Designing a minibinder against the growth inhibitor PemK

This site on PemK, from Bacillaceae, poses a problem of mixed chemistry. Aliphatic and aromatic side chains lie beside polar and charged ones, so a binder must cover greasy surface while replacing the hydrogen bonds that buried polar groups would otherwise make with water.

Target sequence: MEPGHIYRLDFPYEFGQGYKNRPVLIIVVNTDYGKAVGLKITGNGDYEFREEIKNSPDSNLTKQSFVQYDRYSYFDNQALTPVGKLSEDDFKNIVHLFLQYHQL

Starting binder, 94 residues: MARRRSEDLLDKKRPKPGPQDYLVPLNALLGAGENPEEVLKELGITKEDIREKVRRLRRKLRERFPEEEVRKAMRSVRNNLERYGLDLPGIDEE

This is the structural model for those sequences.
């Protein structure tokens, strides 16, 4: 896995049990722990802490899409083929908002 | 609801946060672009700011985890900084 890349992964529901397979943006890869950190990508921007992916021609997302940056999940770091990637500018914007939300 | 703080970054659904949960903000910063030094410059974050963040991180880890786990986490910080070409000598010895 690589930071800035999008993978289809099982992302846990916020409330209740279970997972939904969906596009997930990887923001951290920690090779020493064998883990990655991912943010949900959703087509629904009507909630807080959603940031639109504005100009990422290599994302391969088929509709207007948003990154939820207030919540993350862990994944095993694997040699997966990404479905797409964010532009450097879109990715920096998401990481900036993530860090501001978490007060770094 | 009030804004979440850095401690809220930890997934509260988990029974117990591990040492790697405390590394997430630093690792996100370092991986934000292809050139970490350029990203830090754009954000106005100095190498001295990184040293201070790591000192606070080490203190938090020592309060919560056995020394062996703290050493592992600090080696991970060093390895990740080296991976991105950031020269911060002695970062894991503080």
């Amino acid at each position: 896995m690589e930071p800035g890349h999008i993978y289809r992964l099982d992302f846990p529901y916020e409330f209740g049990q279970g997972y939904k397979n969906r596009p997930v943006l990887i923001i951290v890869v920690n090779t020493d722990y064998g883990k990655a950190v991912g943010l949900k990508i959703t087509g629904n921007g009507d909630y807080e802490f959603r940031e639109e992916i504005k100009n990422s021609p290599d994302s391969n997302l088929t509709k207007q899409s948003f990154v939820q940056y207030d919540r993350y999940s862990y994944f095993d770091n694997q040699a997966l083929t990404p479905v797409g990637k964010l532009s450097e500018d879109d990715f920096k914007n998401i990481v900036h908002l993530f860090l501001q939300y978490h007060q770094l | 609801m009030a804004r979440r703080r850095s401690e809220d970054l930890l997934d509260k659904k988990r029974p117990k946060p591990g040492p790697q949960d405390y590394l997430v903000p630093l690792n996100a910063l370092l991986g934000a672009g292809e050139n970490p030094e350029e990203v830090l410059k754009e954000l106005g974050i100095t190498k001295e700011d990184i040293r201070e963040k790591v000192r606070r991180l080490r203190r938090k880890l020592r309060e919560r985890f056995p020394e062996e786990e703290v050493r592992k986490a600090m080696r991970s910080v060093r390895n990740n900084l080296e991976r991105y070409g950031l020269d911060l000598p002695g970062i894991d010895e503080e």

Every structure and binding outcome here is predicted by computation, and none is measured. Each design makes changes to the template, the best binder so far.

1. Arg14Trp + Glu69Trp changes a loop arginine with no steady contact and a helix 4 glutamate that grazes target Tyr33. Predicted binding is essentially unchanged, and the template stays. The binder shifts, but neither tryptophan engages more than its predecessor, suggesting that bulk adds little here.

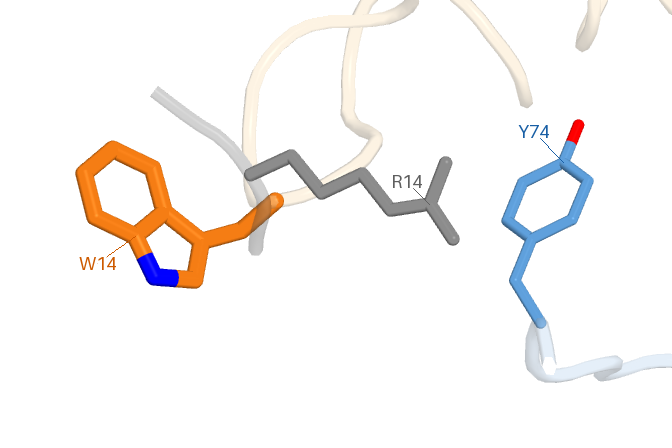
Arg14Trp near target Tyr74, with the old side chain gray, the new one orange and target residues blue. Here and below, any dashes link polar atoms that lie close in one sampled model; the text goes by what most predictions agree on, which may be fewer bonds.

2. Arg3Phe + Glu42Asp replaces a loop arginine without a steady partner and shortens the helix 2 acid that pairs with target Lys92. The pair leaves predicted binding about level and is not kept. Binder Phe3 only brushes target Gln103, while Asp42 preserves the salt bridge, so either acid seems to serve.

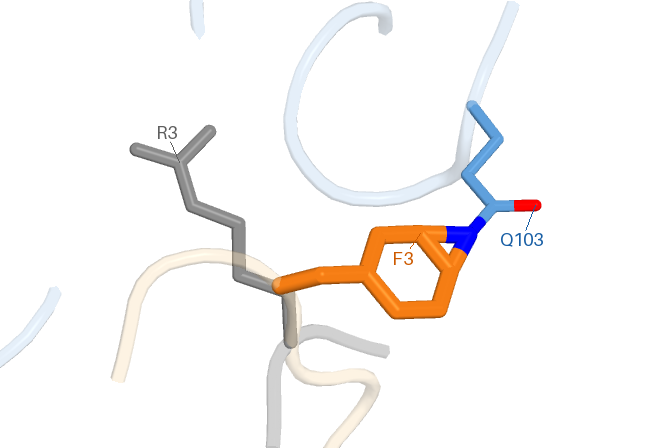
Arg3Phe near target Gln103.

3. In Arg4Leu + Ser76Leu, the loop arginine has no lasting contact, while the helix 4 serine hydrogen-bonds to target Asn30 and rests against Asp32 and Tyr33. This design is predicted to bind far more weakly, and no reliable complex emerges. Leucine may suit the serine's polar surroundings poorly, though the two changes cannot be separated.

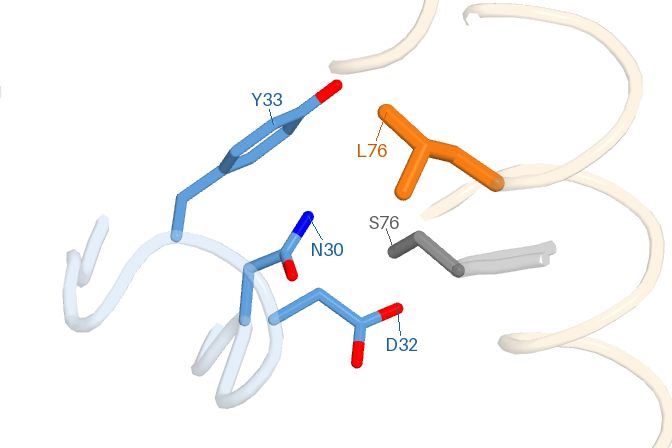
Ser76Leu with target Asn30, Asp32 and Tyr33.

4. Leu23Phe enlarges a helix 1 residue that skims target Asn30 and Tyr33. The change is predicted to boost binding and enters the template. The ring makes no steady contact itself, but binder Leu9 now meets target Glu14, binder Leu29 reaches target Leu104, and binder Lys53 hydrogen-bonds to the backbone of target Gln103. The benefit may therefore be indirect.

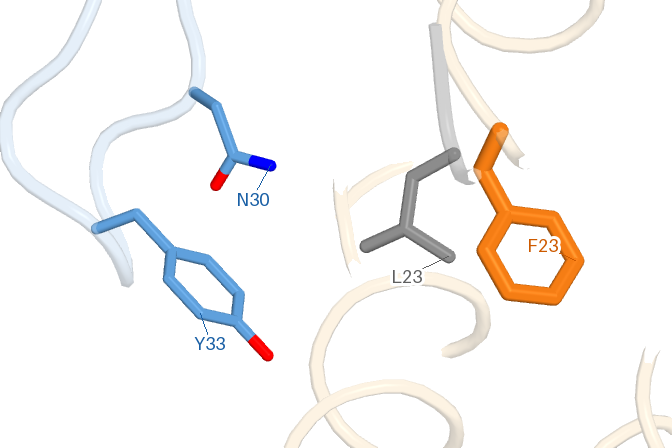
Leu23Phe with target Asn30 and Tyr33.

5. Arg5Gly removes a loop side chain that lightly touches target Glu48. Predicted binding holds steady, and the template is retained. Glycine finds no regular partner, so the arginine's contact probably matters little.

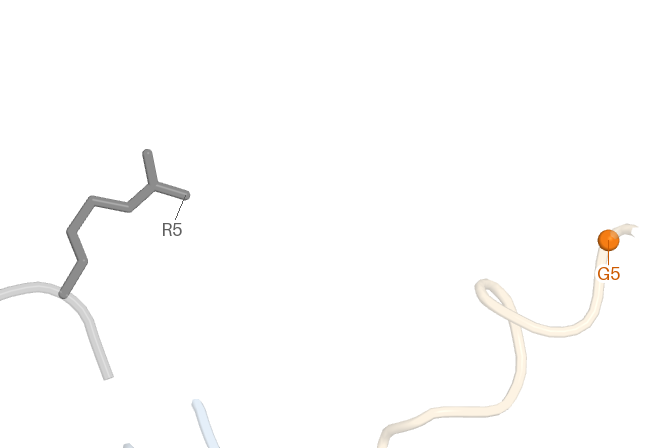
Arg5Gly, with the old binder laid onto the new pose and no target residue close enough to draw.

6. Ala32Ile + Lys53Ile alters a loop alanine lying against target Val95 and the helix 3 lysine that contacts target Gln103 and Leu104. Together they are predicted to diminish binding sharply. Binder Ile32 adds contact with target Lys92, whereas Ile53 loses the hydrogen bond and scarcely reaches target Leu104. Isoleucine, branched close to the backbone, may fit awkwardly at either position.

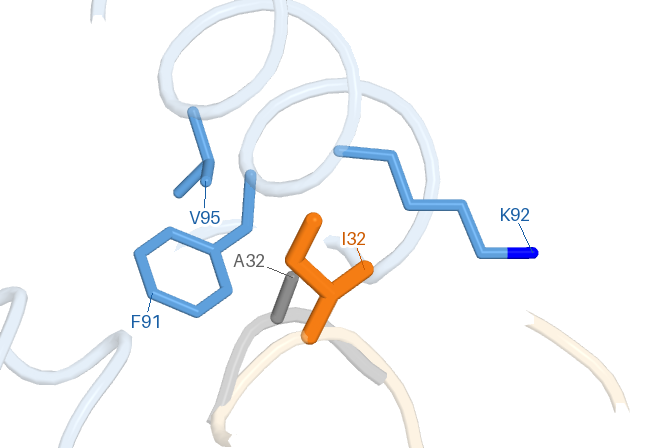
Ala32Ile with target Phe91, Lys92 and Val95.

7. Asn79Thr changes a helix 4 residue that hydrogen-bonds to target Asp32. The design is predicted to bind more weakly. Threonine keeps that bond, but binder Ser76 loses the one it makes to the same aspartate in the template, which suggests a disturbed polar network.

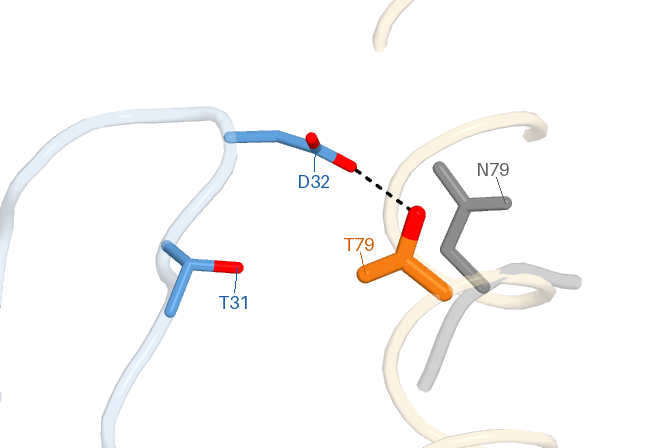
Asn79Thr with target Thr31 and Asp32.

8. Leu29Phe puts a ring where a helix 1 leucine nestles against target Leu99 and Leu104. It is predicted to diminish binding greatly, leaving no dependable placement for the binder. Both side chains are hydrophobic, so size or shape is the likely difficulty.

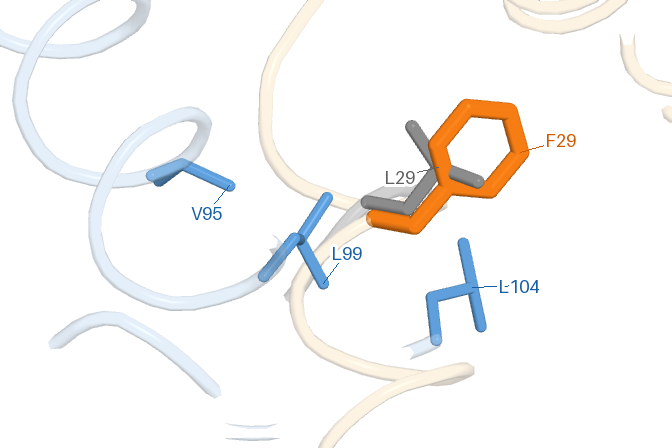
Leu29Phe with target Val95, Leu99 and Leu104.

9. Leu9His + Ser76His replaces a loop leucine touching target Glu14 and Phe15, and the serine bonded to target Asn30 and Asp32. The result is predicted to bind more weakly. The binder shifts, its residue 9 making backbone hydrogen bonds with target Tyr72 and His102. Binder His76 bonds to target Asp32 but not Asn30, and binder Asn79 loses its bond, perhaps through crowding.

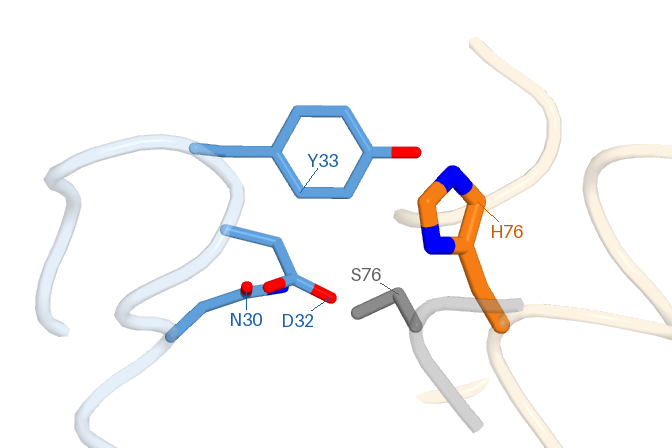
Ser76His with target Asn30, Asp32 and Tyr33.

10. Leu26Met alters a helix 1 residue in glancing contact with target Leu104. The change is predicted to diminish binding. Methionine merely brushes target Gln103, while binder Leu9 and Leu10 lose their hold on target Glu14, Phe15 and Arg71. The local contacts do not explain this result.

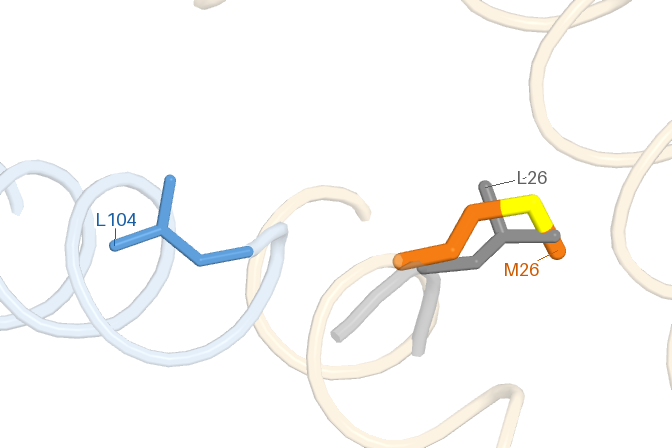
Leu26Met near target Leu104.

11. Glu42Lys + Asn79Asp changes the partners of target Lys92 and Asp32, respectively. This design is predicted to bind much more weakly. The salt bridge and hydrogen bond both vanish, and binder Lys42 only grazes target His96. Each new side chain carries the same charge as the former partner, so repulsion could act at either site.

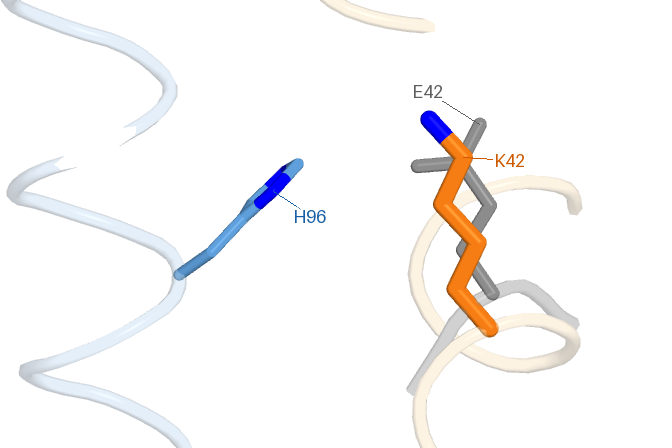
Glu42Lys near target His96, with the old binder laid onto the new pose.

12. Asn80Trp + Tyr84Gln alters helix 4, where the asparagine skims target Asn30 and Asp32 and the tyrosine skims target Pro3 and Val29. The pair is predicted to diminish binding severely, and the complex becomes uncertain. Such light contacts explain little, though tryptophan might crowd the site or losing tyrosine might unsettle the fold.

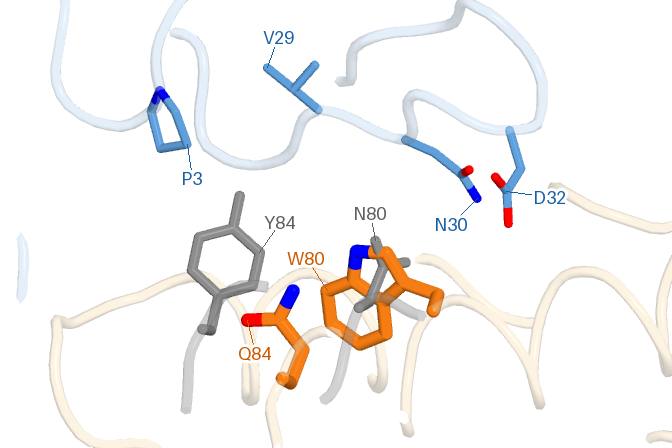
Asn80Trp + Tyr84Gln with target Pro3, Val29, Asn30 and Asp32.

13. Asp21Gln + Leu26Glu changes a helix 1 aspartate hydrogen-bonded to target Tyr74 and the leucine beside target Leu104. The design is predicted to bind far more weakly, with no trustworthy arrangement of the chains. Disrupting the aspartate's bond or placing charge near hydrophobic surface could each contribute.

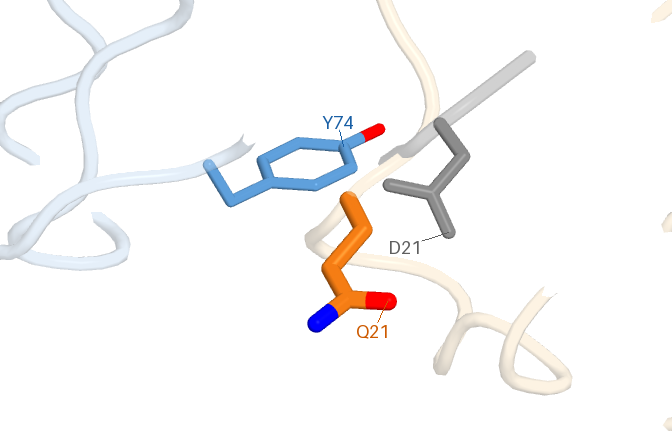
Asp21Gln near target Tyr74, with the variant laid onto the template's pose.

14. Pro19Val + Lys53Leu replaces a helix 1 proline lacking steady contact and the lysine that meets target Gln103 and Leu104. Predicted to bind more tightly, this becomes the template. Binder Leu53 stays against target Leu104, and Val19 just reaches target Tyr33. Binder Asp21 gains hydrogen bonds with target Tyr72 and Tyr74. The lysine's bond is apparently dispensable, and either hydrophobic fit or a resettled helix 1 could supply the gain.

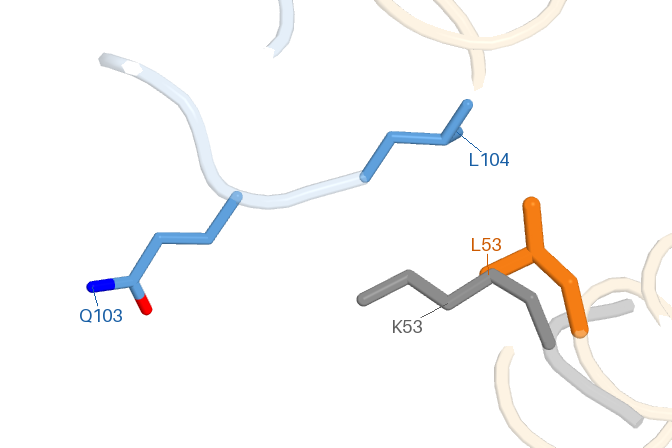
Lys53Leu with target Gln103 and Leu104.

15. Asn27Asp + Leu43Phe changes a helix 1 asparagine resting on target Val28 and a helix 2 leucine against target His96. The pair is predicted to boost binding and is carried forward. Both contacts persist, while binder Asp27 adds a hydrogen bond to target Asn30 and binder Phe43 extends to target Lys92 and Leu99. A charged acceptor and a broader nonpolar surface may both help.

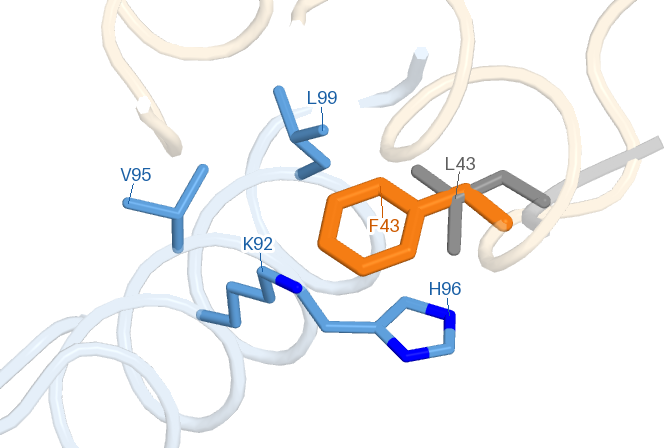
Leu43Phe with target Lys92, Val95, His96 and Leu99.

16. Asp21Tyr + Lys72Leu replaces the aspartate bonded to target Tyr72 and Tyr74, and a helix 4 lysine lying along target Tyr33. This design is predicted to bind more weakly. The binder shifts, its Tyr21 touches target Tyr74 without hydrogen bonding, and its Leu72 hardly reaches target Tyr33. Ring contact may be a poor substitute for the aspartate's bonds.

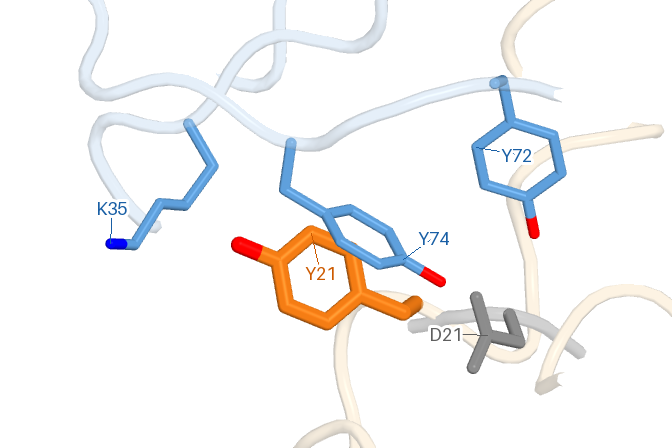
Asp21Tyr with target Lys35, Tyr72 and Tyr74.

17. Ala28Glu + Lys72Gln alters a helix 1 alanine facing target Phe98 and the same lysine beside target Tyr33. These changes are predicted to diminish binding greatly, and no convincing complex forms. Forcing a larger, charged group into hydrophobic surroundings is a likely cause, although the lysine change may contribute.

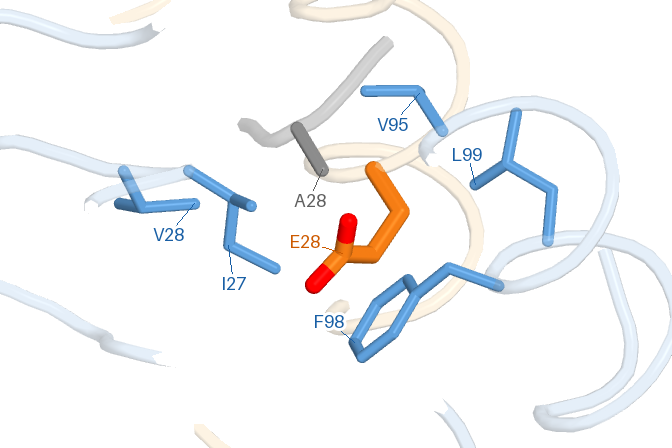
Ala28Glu laid onto the template's pose, with target Ile27, Val28, Val95, Phe98 and Leu99.

18. Gln20Ala + Pro25Ala trims helix 1, where glutamine contacts target Tyr33 and Tyr74 and proline contacts target Leu104. The design is predicted to bind much more weakly. In a shifted pose, binder Ala20 only brushes target Tyr72, and Ala25 meets target Phe98 and Leu99. Binder Asp21 and Val24 lose contacts with target Tyr74, suggesting that one or both original residues help seat the helix.

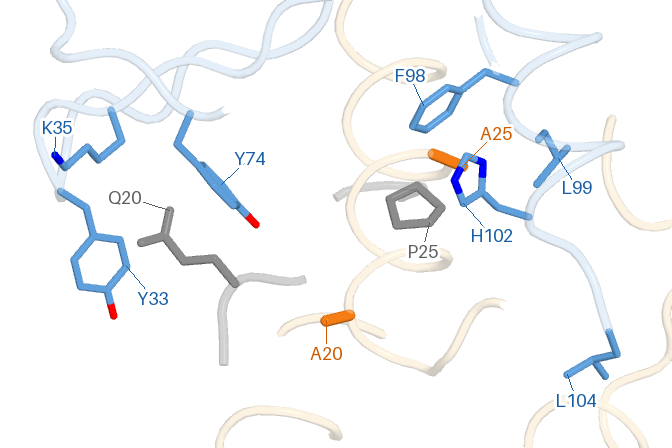
Gln20Ala + Pro25Ala with target Tyr33, Tyr74, Phe98, Leu99 and Leu104 among the residues drawn.

The best overall is design 15, which carries Pro19Val + Leu23Phe + Asn27Asp + Leu43Phe + Lys53Leu and is predicted to bind far more tightly than the start.

Final binder: MARRRSEDLLDKKRPKPGVQDYFVPLDALLGAGENPEEVLKEFGITKEDIRELVRRLRRKLRERFPEEEVRKAMRSVRNNLERYGLDLPGIDEE

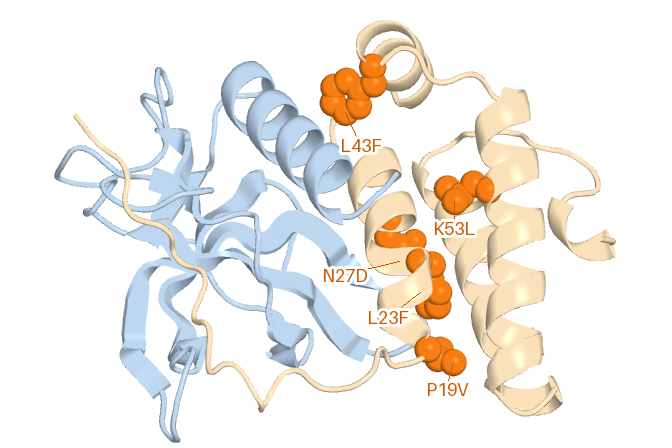
The final complex, with the target pale blue, the binder pale orange and side chains that differ from the start as orange spheres.

The predictions favor a binder whose helix 1 fits closely against target Phe98, Leu99 and Leu104, using Val24, Pro25, a small Ala28 and an aliphatic Leu29. Binder Phe43 and Leu53 extend this hydrophobic cover, though each is tested only within a pair. An aromatic residue is also favored at binder position 23, which touches target Tyr33 in the final model.

Around this core, the predictions favor short polar side chains on the binder: Asp21 for target Tyr72 and Tyr74, and Asp27, Ser76 and Asn79 for the target loop bearing Asn30 and Asp32. Binder Gln20 and Lys72 lie against target Tyr33, and an acid at position 42 pairs with target Lys92. On the binder, the predictions disfavor Phe29, Met26 and Thr79. Less directly, paired changes argue against charge at 28, bulk at 76, loss of Asp21, and like charges facing target Lys92 or Asp32.